The target is a thermostable hemolysin from Alteromonadaceae: MLSTIQPVSEQLSRLRVPRKGSTVVPAASLPTLQVVNQQSTKRKTIENHIAKGFNQAYQADITEFMPVLVALGGNNIEAALGIRTGNEKMFVETYFPDSLEQALSDNGIHCPRHRLAEIGNLYSKSSRYTMPLLLLTAMGLFQQHISVLVFTATTRLQRMMEHGGLALHYLTDADETRLGEPKQNWGTYYQTGPKVVAAKVADIIQLTLDNPKLRTGYEQFAPLAPAFSAQLGAQL

The starting binder is a nanobody: QVQLVESGGGLVQAGGSLRLSCAASGFTSGDFVMAWYRQAPGKEREWVAAIYLSSDYTKYADSVKGRFTISRDNAKNTVYLQMNSLKPEDTAVYYCYVGGIRNYWGQGTQVTVSA

Folding the sequences together gives this model.
Amino acid sequence: MLSTIQPVSEQLSRLRVPRKGSTVVPAASLPTLQVVNQQSTKRKTIENHIAKGFNQAYQADITEFMPVLVALGGNNIEAALGIRTGNEKMFVETYFPDSLEQALSDNGIHCPRHRLAEIGNLYSKSSRYTMPLLLLTAMGLFQQHISVLVFTATTRLQRMMEHGGLALHYLTDADETRLGEPKQNWGTYYQTGPKVVAAKVADIIQLTLDNPKLRTGYEQFAPLAPAFSAQLGAQL
Amino acid sequence: QVQLVESGGGLVQAGGSLRLSCAASGFTSGDFVMAWYRQAPGKEREWVAAIYLSSDYTKYADSVKGRFTISRDNAKNTVYLQMNSLKPEDTAVYYCYVGGIRNYWGQGTQVTVSA
């Protein structure tokens, strides 16, 4: 039985949850959605958006990105993230002293690797598109048979999601010392107290159905979902 | 199971009008939107208009704004697309769509706009 999700309007507003009418003007066109792999001619633009965002936020110089990148906004990218499935070794596995599978099992999560996805490289220029992109991604991954999302979450992101009613399952600390010799400069990122967490896609879907602000925010972008799911299916 | 039946397609001269209908049944709480898409020969299927099930807000592709109107009749579970000032470039198979968590498509209805 899925738990009832209670609204957390004040905390959601502080954490940049979209307000009524704030993300898309009712008569406006839907934003462009892009899903790219490493061979796409449009990939570099998305990488540069993410890199610029991490540099501005953390003074980081990141140069490594997920194999699949997703962006909202055409030439003026508003939000982007990266995706990798459990069919290959995921970046977050580097942080585990034992194994990702053991940490999931300790949380009562029994999920084969092909149903796992790692989310990363999240950067949003404005709060209007962050939640819609996350919800579109969760719905698209659900349609591609993904059951569990694994990601590194800053303390702020963890607080936002938990105050919004999403159950996050702590897996391990995102300990910088486990990266070995650094290939990227992460700036102040690790000072944010990041943790590796899991979220069940079913919980995200139920939260969206039960929370009017999330439902309204997702609905405005839902016509993008068929193309997004097809593009994800082709890339994953 | 959601079932979708489109009707109202046909041949019309440029400047004319058509009204498409899509009767839908089997909705669940996971269905957020009804929409129309179209696909011209040799092209990708493209979104045309949407109506959101919780709010009745509507949105339109730029190419059809001011000419097309989407509406619905909740009592009949039917969505309509009123197409005015039709142009030859509106020629396509028009598909009804219901979706959210899952995607459901009708079989399509042909609209042909002659010069």
């Amino acid at each position: 039985m899925l738990s009832t999700i209670q609204p957390v309007s004040e905390q959601l507003s502080r954490l940049r949850v979209p307000r009524k009418g704030s993300t898309v003007v009712p008569a406006a066109s839907l934003p462009t959605l892009q899903v790219v792999n490493q061979q796409s001619t449009k990939r570099k633009t998305i990488e540069n958006h993410i890199a610029k965002g991490f540099n501005q936020a953390y003074q980081a110089d990141i140069t490594e990105f997920m194999p699949v990148l997703v962006a909202l906004g055409g030439n003026n990218i508003e939000a982007a993230l990266g995706i990798r499935t459990g069919n290959e070794k995921m970046f977050v596995e580097t942080y585990f002293p034992d194994s990702l599978e053991q940490a999931l099992s300790d949380n009562g999560i029994h999920c084969p690797r092909h149903r796992l996805a790692e989310i990363g490289n999240l950067y949003s220029k404005s709060s209007r598109y962050t939640m819609p992109l996350l919800l579109l991604t969760a719905m698209g991954l659900f349609q591609q048979h993904i059951s569990v999302l694994v990601f590194t979450a800053t303390t702020r992101l963890q607080r936002m999601m938990e105050h919004g009613g999403l159950a996050l399952h702590y897996l391990t600390d995102a300990d910088e010392t486990r990266l070995g010799e650094p290939k990227q400069n992460w700036g102040t990122y690790y000072q944010t107290g990041p943790k590796v967490v899991a979220a069940k896609v079913a919980d995200i879907i139920q939260l969206t159905l039960d929370n009017p602000k999330l439902r309204t925010g997702y609905e405005q972008f839902a016509p993008l979902a068929p193309a997004f799911s097809a593009q994800l299916g082709a890339q994953l | 199971q959601v079932q979708l039946v489109e009707s109202g397609g046909g041949l019309v001269q440029a400047g004319g009008s058509l009204r498409l209908s899509c009767a839908a049944s089997g909705f669940t709480s996971g269905d957020f939107v009804m929409a129309w898409y179209r696909q011209a020969p040799g092209k990708e299927r493209e979104w045309v208009a949407a109506i959101y099930l919780s709010s009745d807000y509507t949105k339109y592709a730029d190419s059809v704004k001011g000419r097309f109107t989407i509406s619905r009749d909740n009592a009949k579970n039917t969505v309509y697309l009123q197409m005015n000032s039709l142009k030859p470039e509106d020629t396509a198979v028009y598909y009804c769509y219901v979706g959210g968590i899952r995607n459901y498509w009708g079989q399509g209805t042909q609209v042909t706009v002659s010069a």

The site is mostly helical. Target M139, F142, I205 and L209 form a hydrophobic patch, met by binder I101, while binder F32 lies against target L209, R215, Y218 and E219. The nanobody's CDR2 loop meets target E219 and Q220, and its framework reaches target P223, P226 and a loop around L30.

Numbering is sequential along each chain and follows no antibody scheme. Each step makes one swap in the current lead, the best design so far. All structures and binding effects here are computed, and experiments would be needed to confirm them.

What does F32K in CDR1 do? It is predicted to be deleterious. The phenylalanine ring rests against target L209, R215, Y218 and E219, whereas the lysine variant cannot be placed reliably on the target. A flexible, charged chain is probably a poor substitute for that broad nonpolar surface, even with a glutamate nearby.

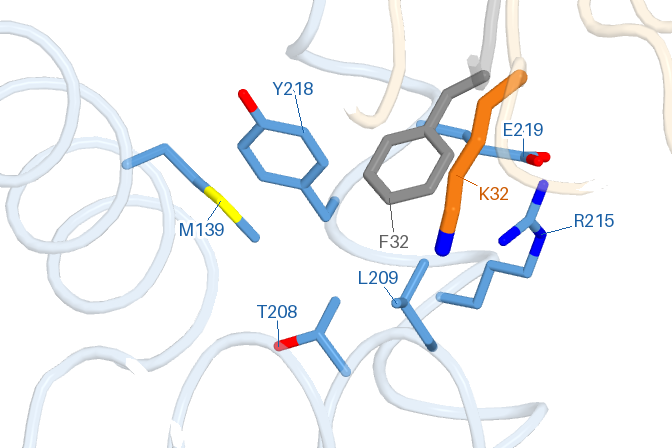
F32K is overlaid on the earlier pose, with the old side chain gray, the new one orange, and target L209, R215, Y218 and E219 among the blue residues. Each close-up shows one of several predicted models, with close polar atoms joined by dashes; the text goes by what most predictions agree on, which may be fewer bonds.

How does N103S in CDR3 fare? It underperforms the starting design in silico. The asparagine only grazes target Q143 and P226, and with serine the binding arrangement becomes uncertain. The shorter side chain may lose useful reach, though such light contacts explain little.

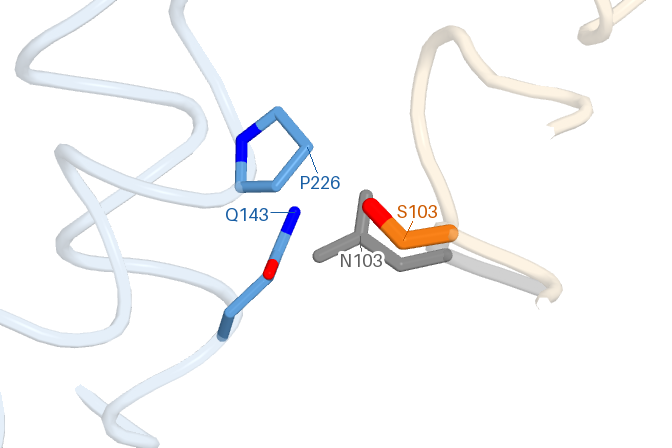
N103S is shown beside target Q143 and P226.

What follows from D31Y in CDR1? The swap is predicted to be deleterious. The aspartate sits at the edge of target R215, and the tyrosine variant has no dependable placement. Losing a negative charge near the arginine could matter, as could the added bulk.

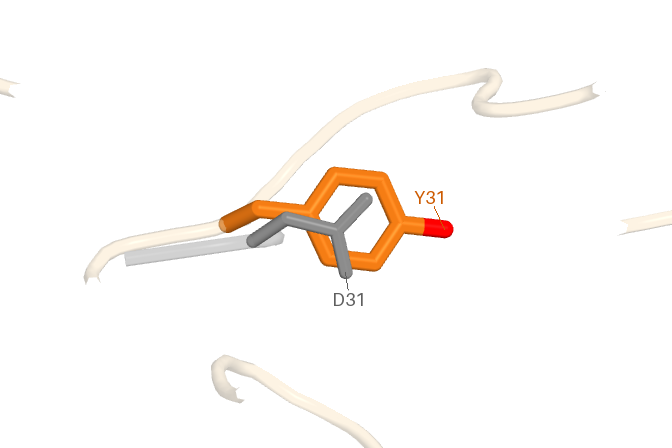
D31Y is shown with no target residue close enough to draw.

How does I101T in CDR3 compare with the current lead? It underperforms in silico. The isoleucine nestles against target M139, F142, I205 and L209, and its backbone hydrogen-bonds to target Q143. Threonine gives no trustworthy model of the complex, plausibly because it is smaller and brings a hydroxyl into a greasy patch.

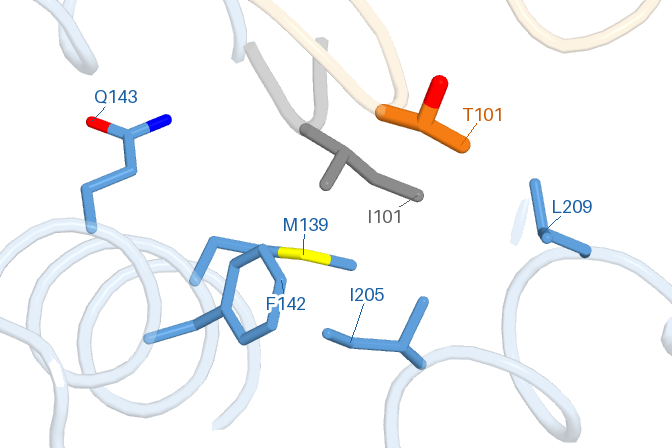
I101T is overlaid on the earlier pose among target M139, F142, Q143, I205 and L209.

What is the effect of F32V? This swap is predicted to be deleterious. Valine keeps the CDR1 position nonpolar, yet the variant's placement is unclear. It probably cannot span the surface from target L209 to Y218 and E219 as the ring does. Together with F32K, this suggests that size and shape matter alongside hydrophobicity.

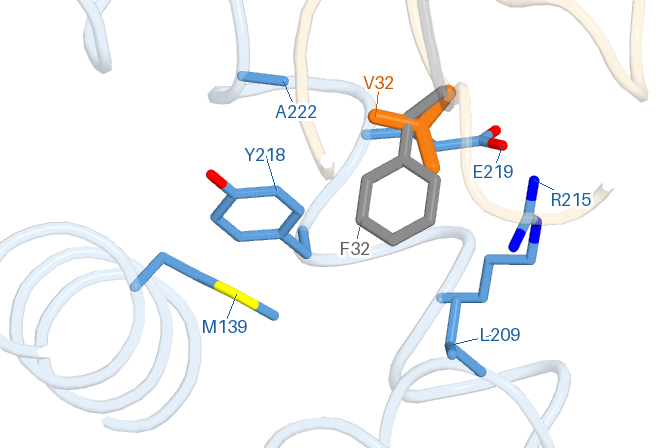
F32V is overlaid on the earlier pose near target L209, R215, Y218 and E219.

Where does I101A rank? It underperforms in silico, so the starting design remains the current lead. Alanine offers only a methyl group where isoleucine reaches target M139, F142, I205 and L209, and no reliable arrangement emerges. Since alanine adds no polarity, lost bulk may be the problem it shares with threonine.

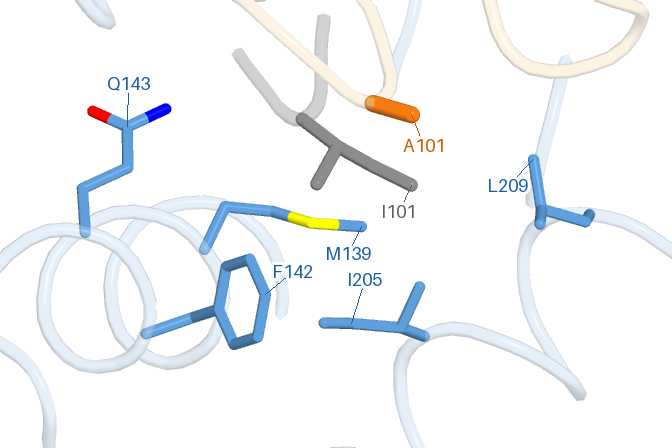
I101A is overlaid on the earlier pose among target M139, F142, Q143, I205 and L209.

What happens with G30S in CDR1? It is predicted to be beneficial and is carried forward. Glycine scarcely reaches target L209, while serine settles against it. Nearby, the backbone of binder D31 gains a hydrogen bond to target R215, and binder F32 gains contact with target T208. A small side chain may both add surface and steady the loop.

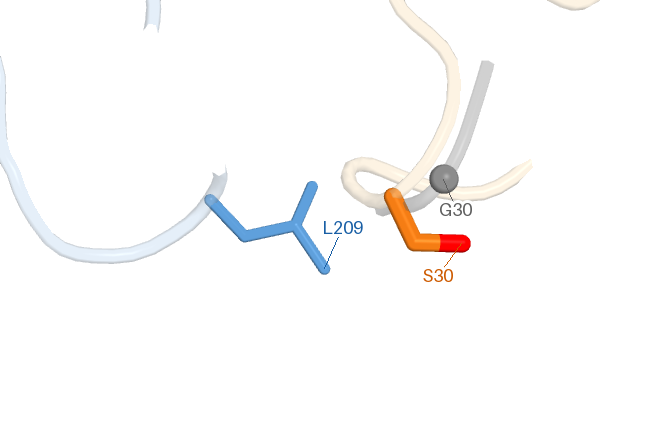
G30S is shown beside target L209.

How does Y52L in CDR2 perform? It outperforms the G30S design in silico and joins the current lead. Tyrosine touches target E219, Q220 and P223 and hydrogen-bonds to the Q220 backbone. Leucine keeps only the packing against E219 and Q220, but binder S54 gains a hydrogen bond to target R215. The smaller residue may let the loop sit more comfortably.

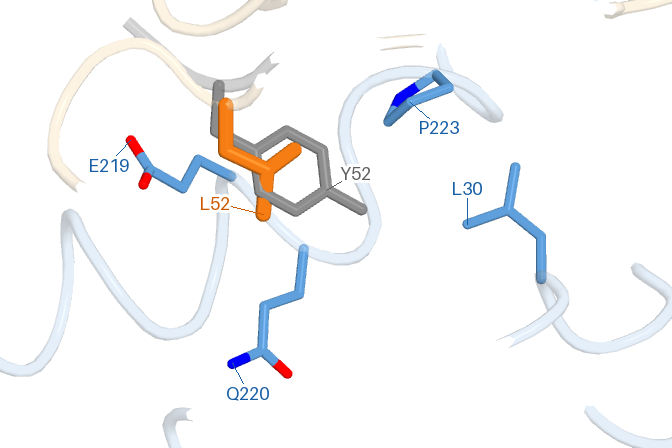
Y52L is shown with target L30, E219, Q220 and P223.

What does N103D do in CDR3? It is predicted to be strongly deleterious. In the current lead, the asparagine hydrogen-bonds to target Q143 and leans on P226, while the aspartate variant cannot be positioned with confidence. Aspartate has nearly the same shape, which points to the new charge or the lost hydrogen-bond donor as the likely cause.

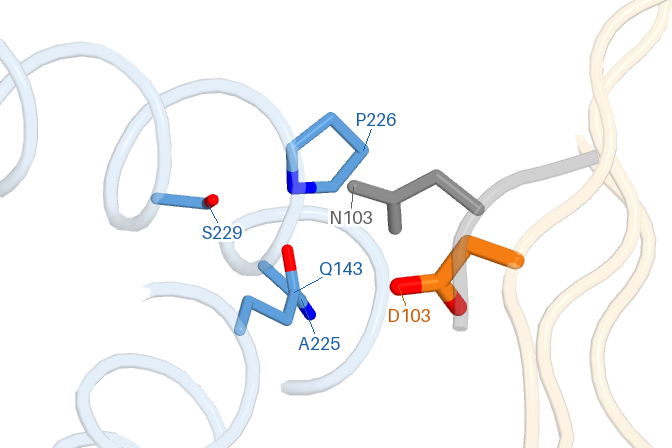
N103D is overlaid on the earlier pose near target Q143, A225, P226 and S229.

How does the design respond to I101P? It underperforms by a wide margin in silico. Proline retains contact with target F142 and I205 and the backbone hydrogen bond to Q143, but gives up M139 and L209. Binder G100 gains a backbone bond to target Q143, while CDR2 loses hydrogen bonds to target R215 and E219. Incomplete coverage of the patch again seems costly, and proline's rigidity may also shift the binder.

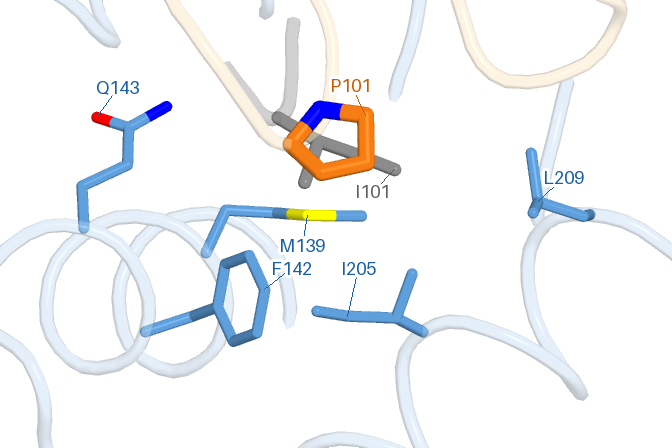
I101P is shown among target M139, F142, Q143, I205 and L209.

What comes of Y57W in CDR2? A large deleterious effect is predicted. The tyrosine lies against target P18 and V25 and hydrogen-bonds to the backbone of P26. Tryptophan leaves the binding geometry unresolved, perhaps because its larger ring, lacking the hydroxyl, fits this stretch poorly.

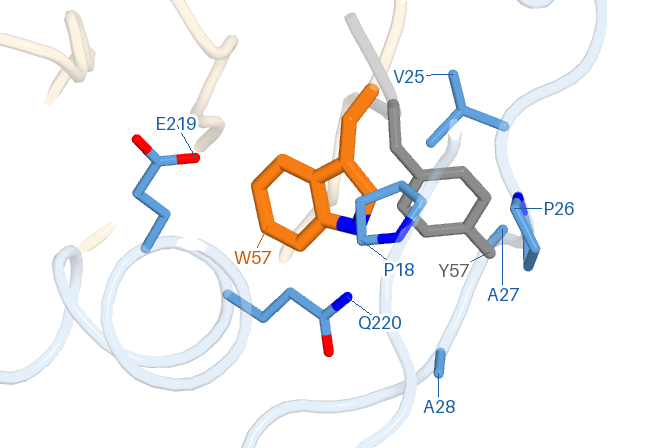
Y57W is shown with target residues including P18, V25, P26 and A27.

Where does S55T in CDR2 leave the design? It is predicted to be neutral, and serine stays. Serine hydrogen-bonds to target E219 through both backbone and side chain, whereas threonine merely brushes it. The bond from binder S54 to target R215 and the contact of binder N103 with target P226 also disappear. These losses do not explain the level result.

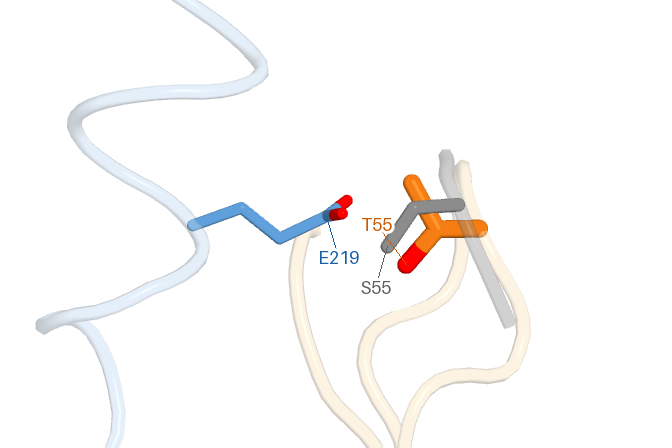
S55T is shown beside target E219.

How does Y97V in CDR3 measure up? It outperforms the current lead in silico and is kept. Both side chains touch target P226. With valine, binder Y37 gains contact with target A227 and a hydrogen bond to its backbone, and binder F32 trades target T208 for A222. Binder D31 and S54 lose their bonds to target R215. Removing bulk may let the framework settle closer to the helix, outweighing those losses.

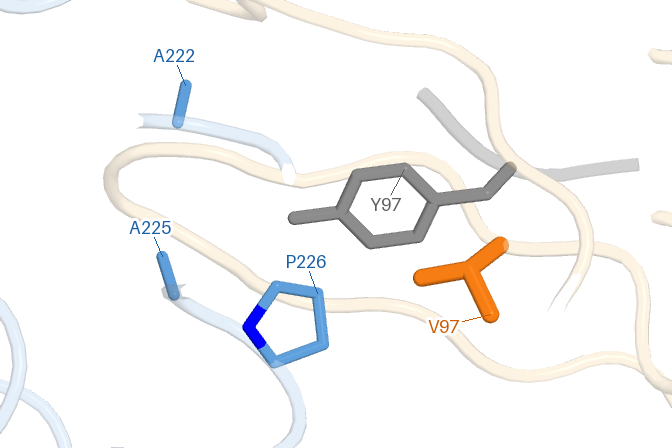
Y97V is shown with target A222, A225 and P226.

What does N103D do with V97 in place? It again underperforms heavily in silico, with no credible placement on the target. Here the asparagine touches target P226 without bonding to Q143, so losing that bond cannot explain both results. A poorly tolerated negative charge is the more consistent inference.

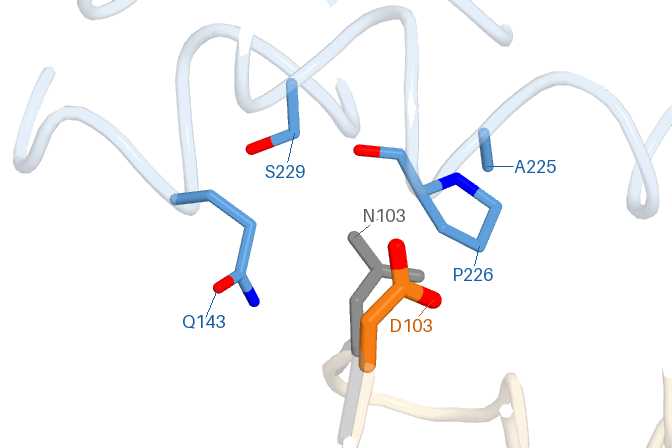
N103D is overlaid on the earlier pose beside target Q143, A225, P226 and S229.

What is the result of R102N in CDR3? It is predicted to be strongly deleterious. The arginine makes only glancing contact with target Q143, yet the asparagine variant has no well-defined binding arrangement. That contact does not account for so large an effect.

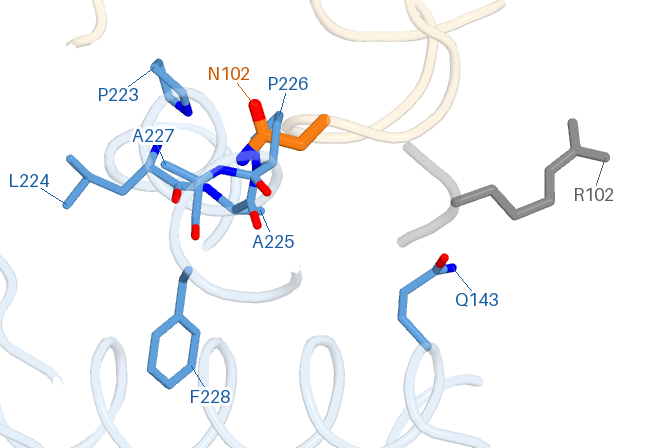
R102N is overlaid on the earlier pose near target Q143 and P223 through F228.

And how does R102S fare? It underperforms the current lead sharply in silico. Serine replaces an arginine that only skims target Q143, and the complex again becomes uncertain. Both replacements are shorter and uncharged, so arginine's length or charge may support the loop or its approach to the target.

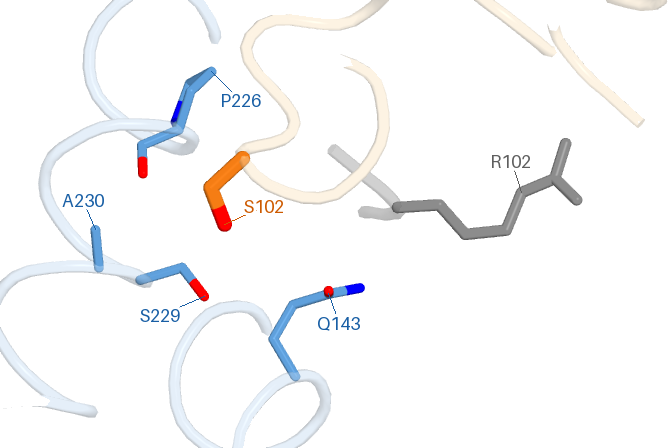
R102S is shown with target Q143, P226, S229 and A230.

The best design of the series carries G30S, Y52L and Y97V, and it far outperforms the start in silico, with a confidently predicted interface. Its sequence is: QVQLVESGGGLVQAGGSLRLSCAASGFTSSDFVMAWYRQAPGKEREWVAAILLSSDYTKYADSVKGRFTISRDNAKNTVYLQMNSLKPEDTAVYYCVVGGIRNYWGQGTQVTVSA

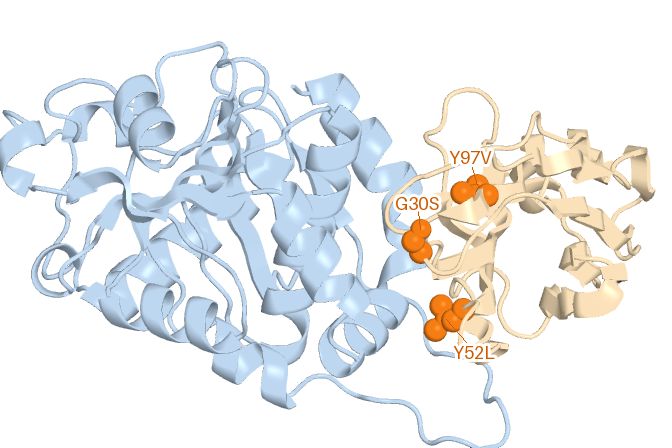
The whole final complex is shown with the target pale blue, the binder pale orange and the side chains that differ from the start as orange spheres.

Against this target, the predictions favor substantial hydrophobic side chains at binder positions 101 and 32. Isoleucine at 101 covers target M139, F142, I205 and L209 while its backbone bonds to Q143. Phenylalanine at 32 spans target L209, R215, Y218, E219 and A222. Binder Y37, W47 and W105 meet the surface around target P223 and P226, and binder S54 and K59 bond to target E219 and Q220, although no step tests these supporting positions.

Around that core, the predictions prefer modest side chains on the binder: serine over glycine at 30, and leucine at 52 and valine at 97 over tyrosine. Position 55 accepts serine or threonine. They also favor keeping binder D31, Y57, R102 and N103, even where direct contact is light. The swaps they argue against are shrinking I101 or making it proline, giving up the F32 ring, enlarging Y57 to tryptophan, replacing R102 with a short neutral residue, and putting a negative charge at 103.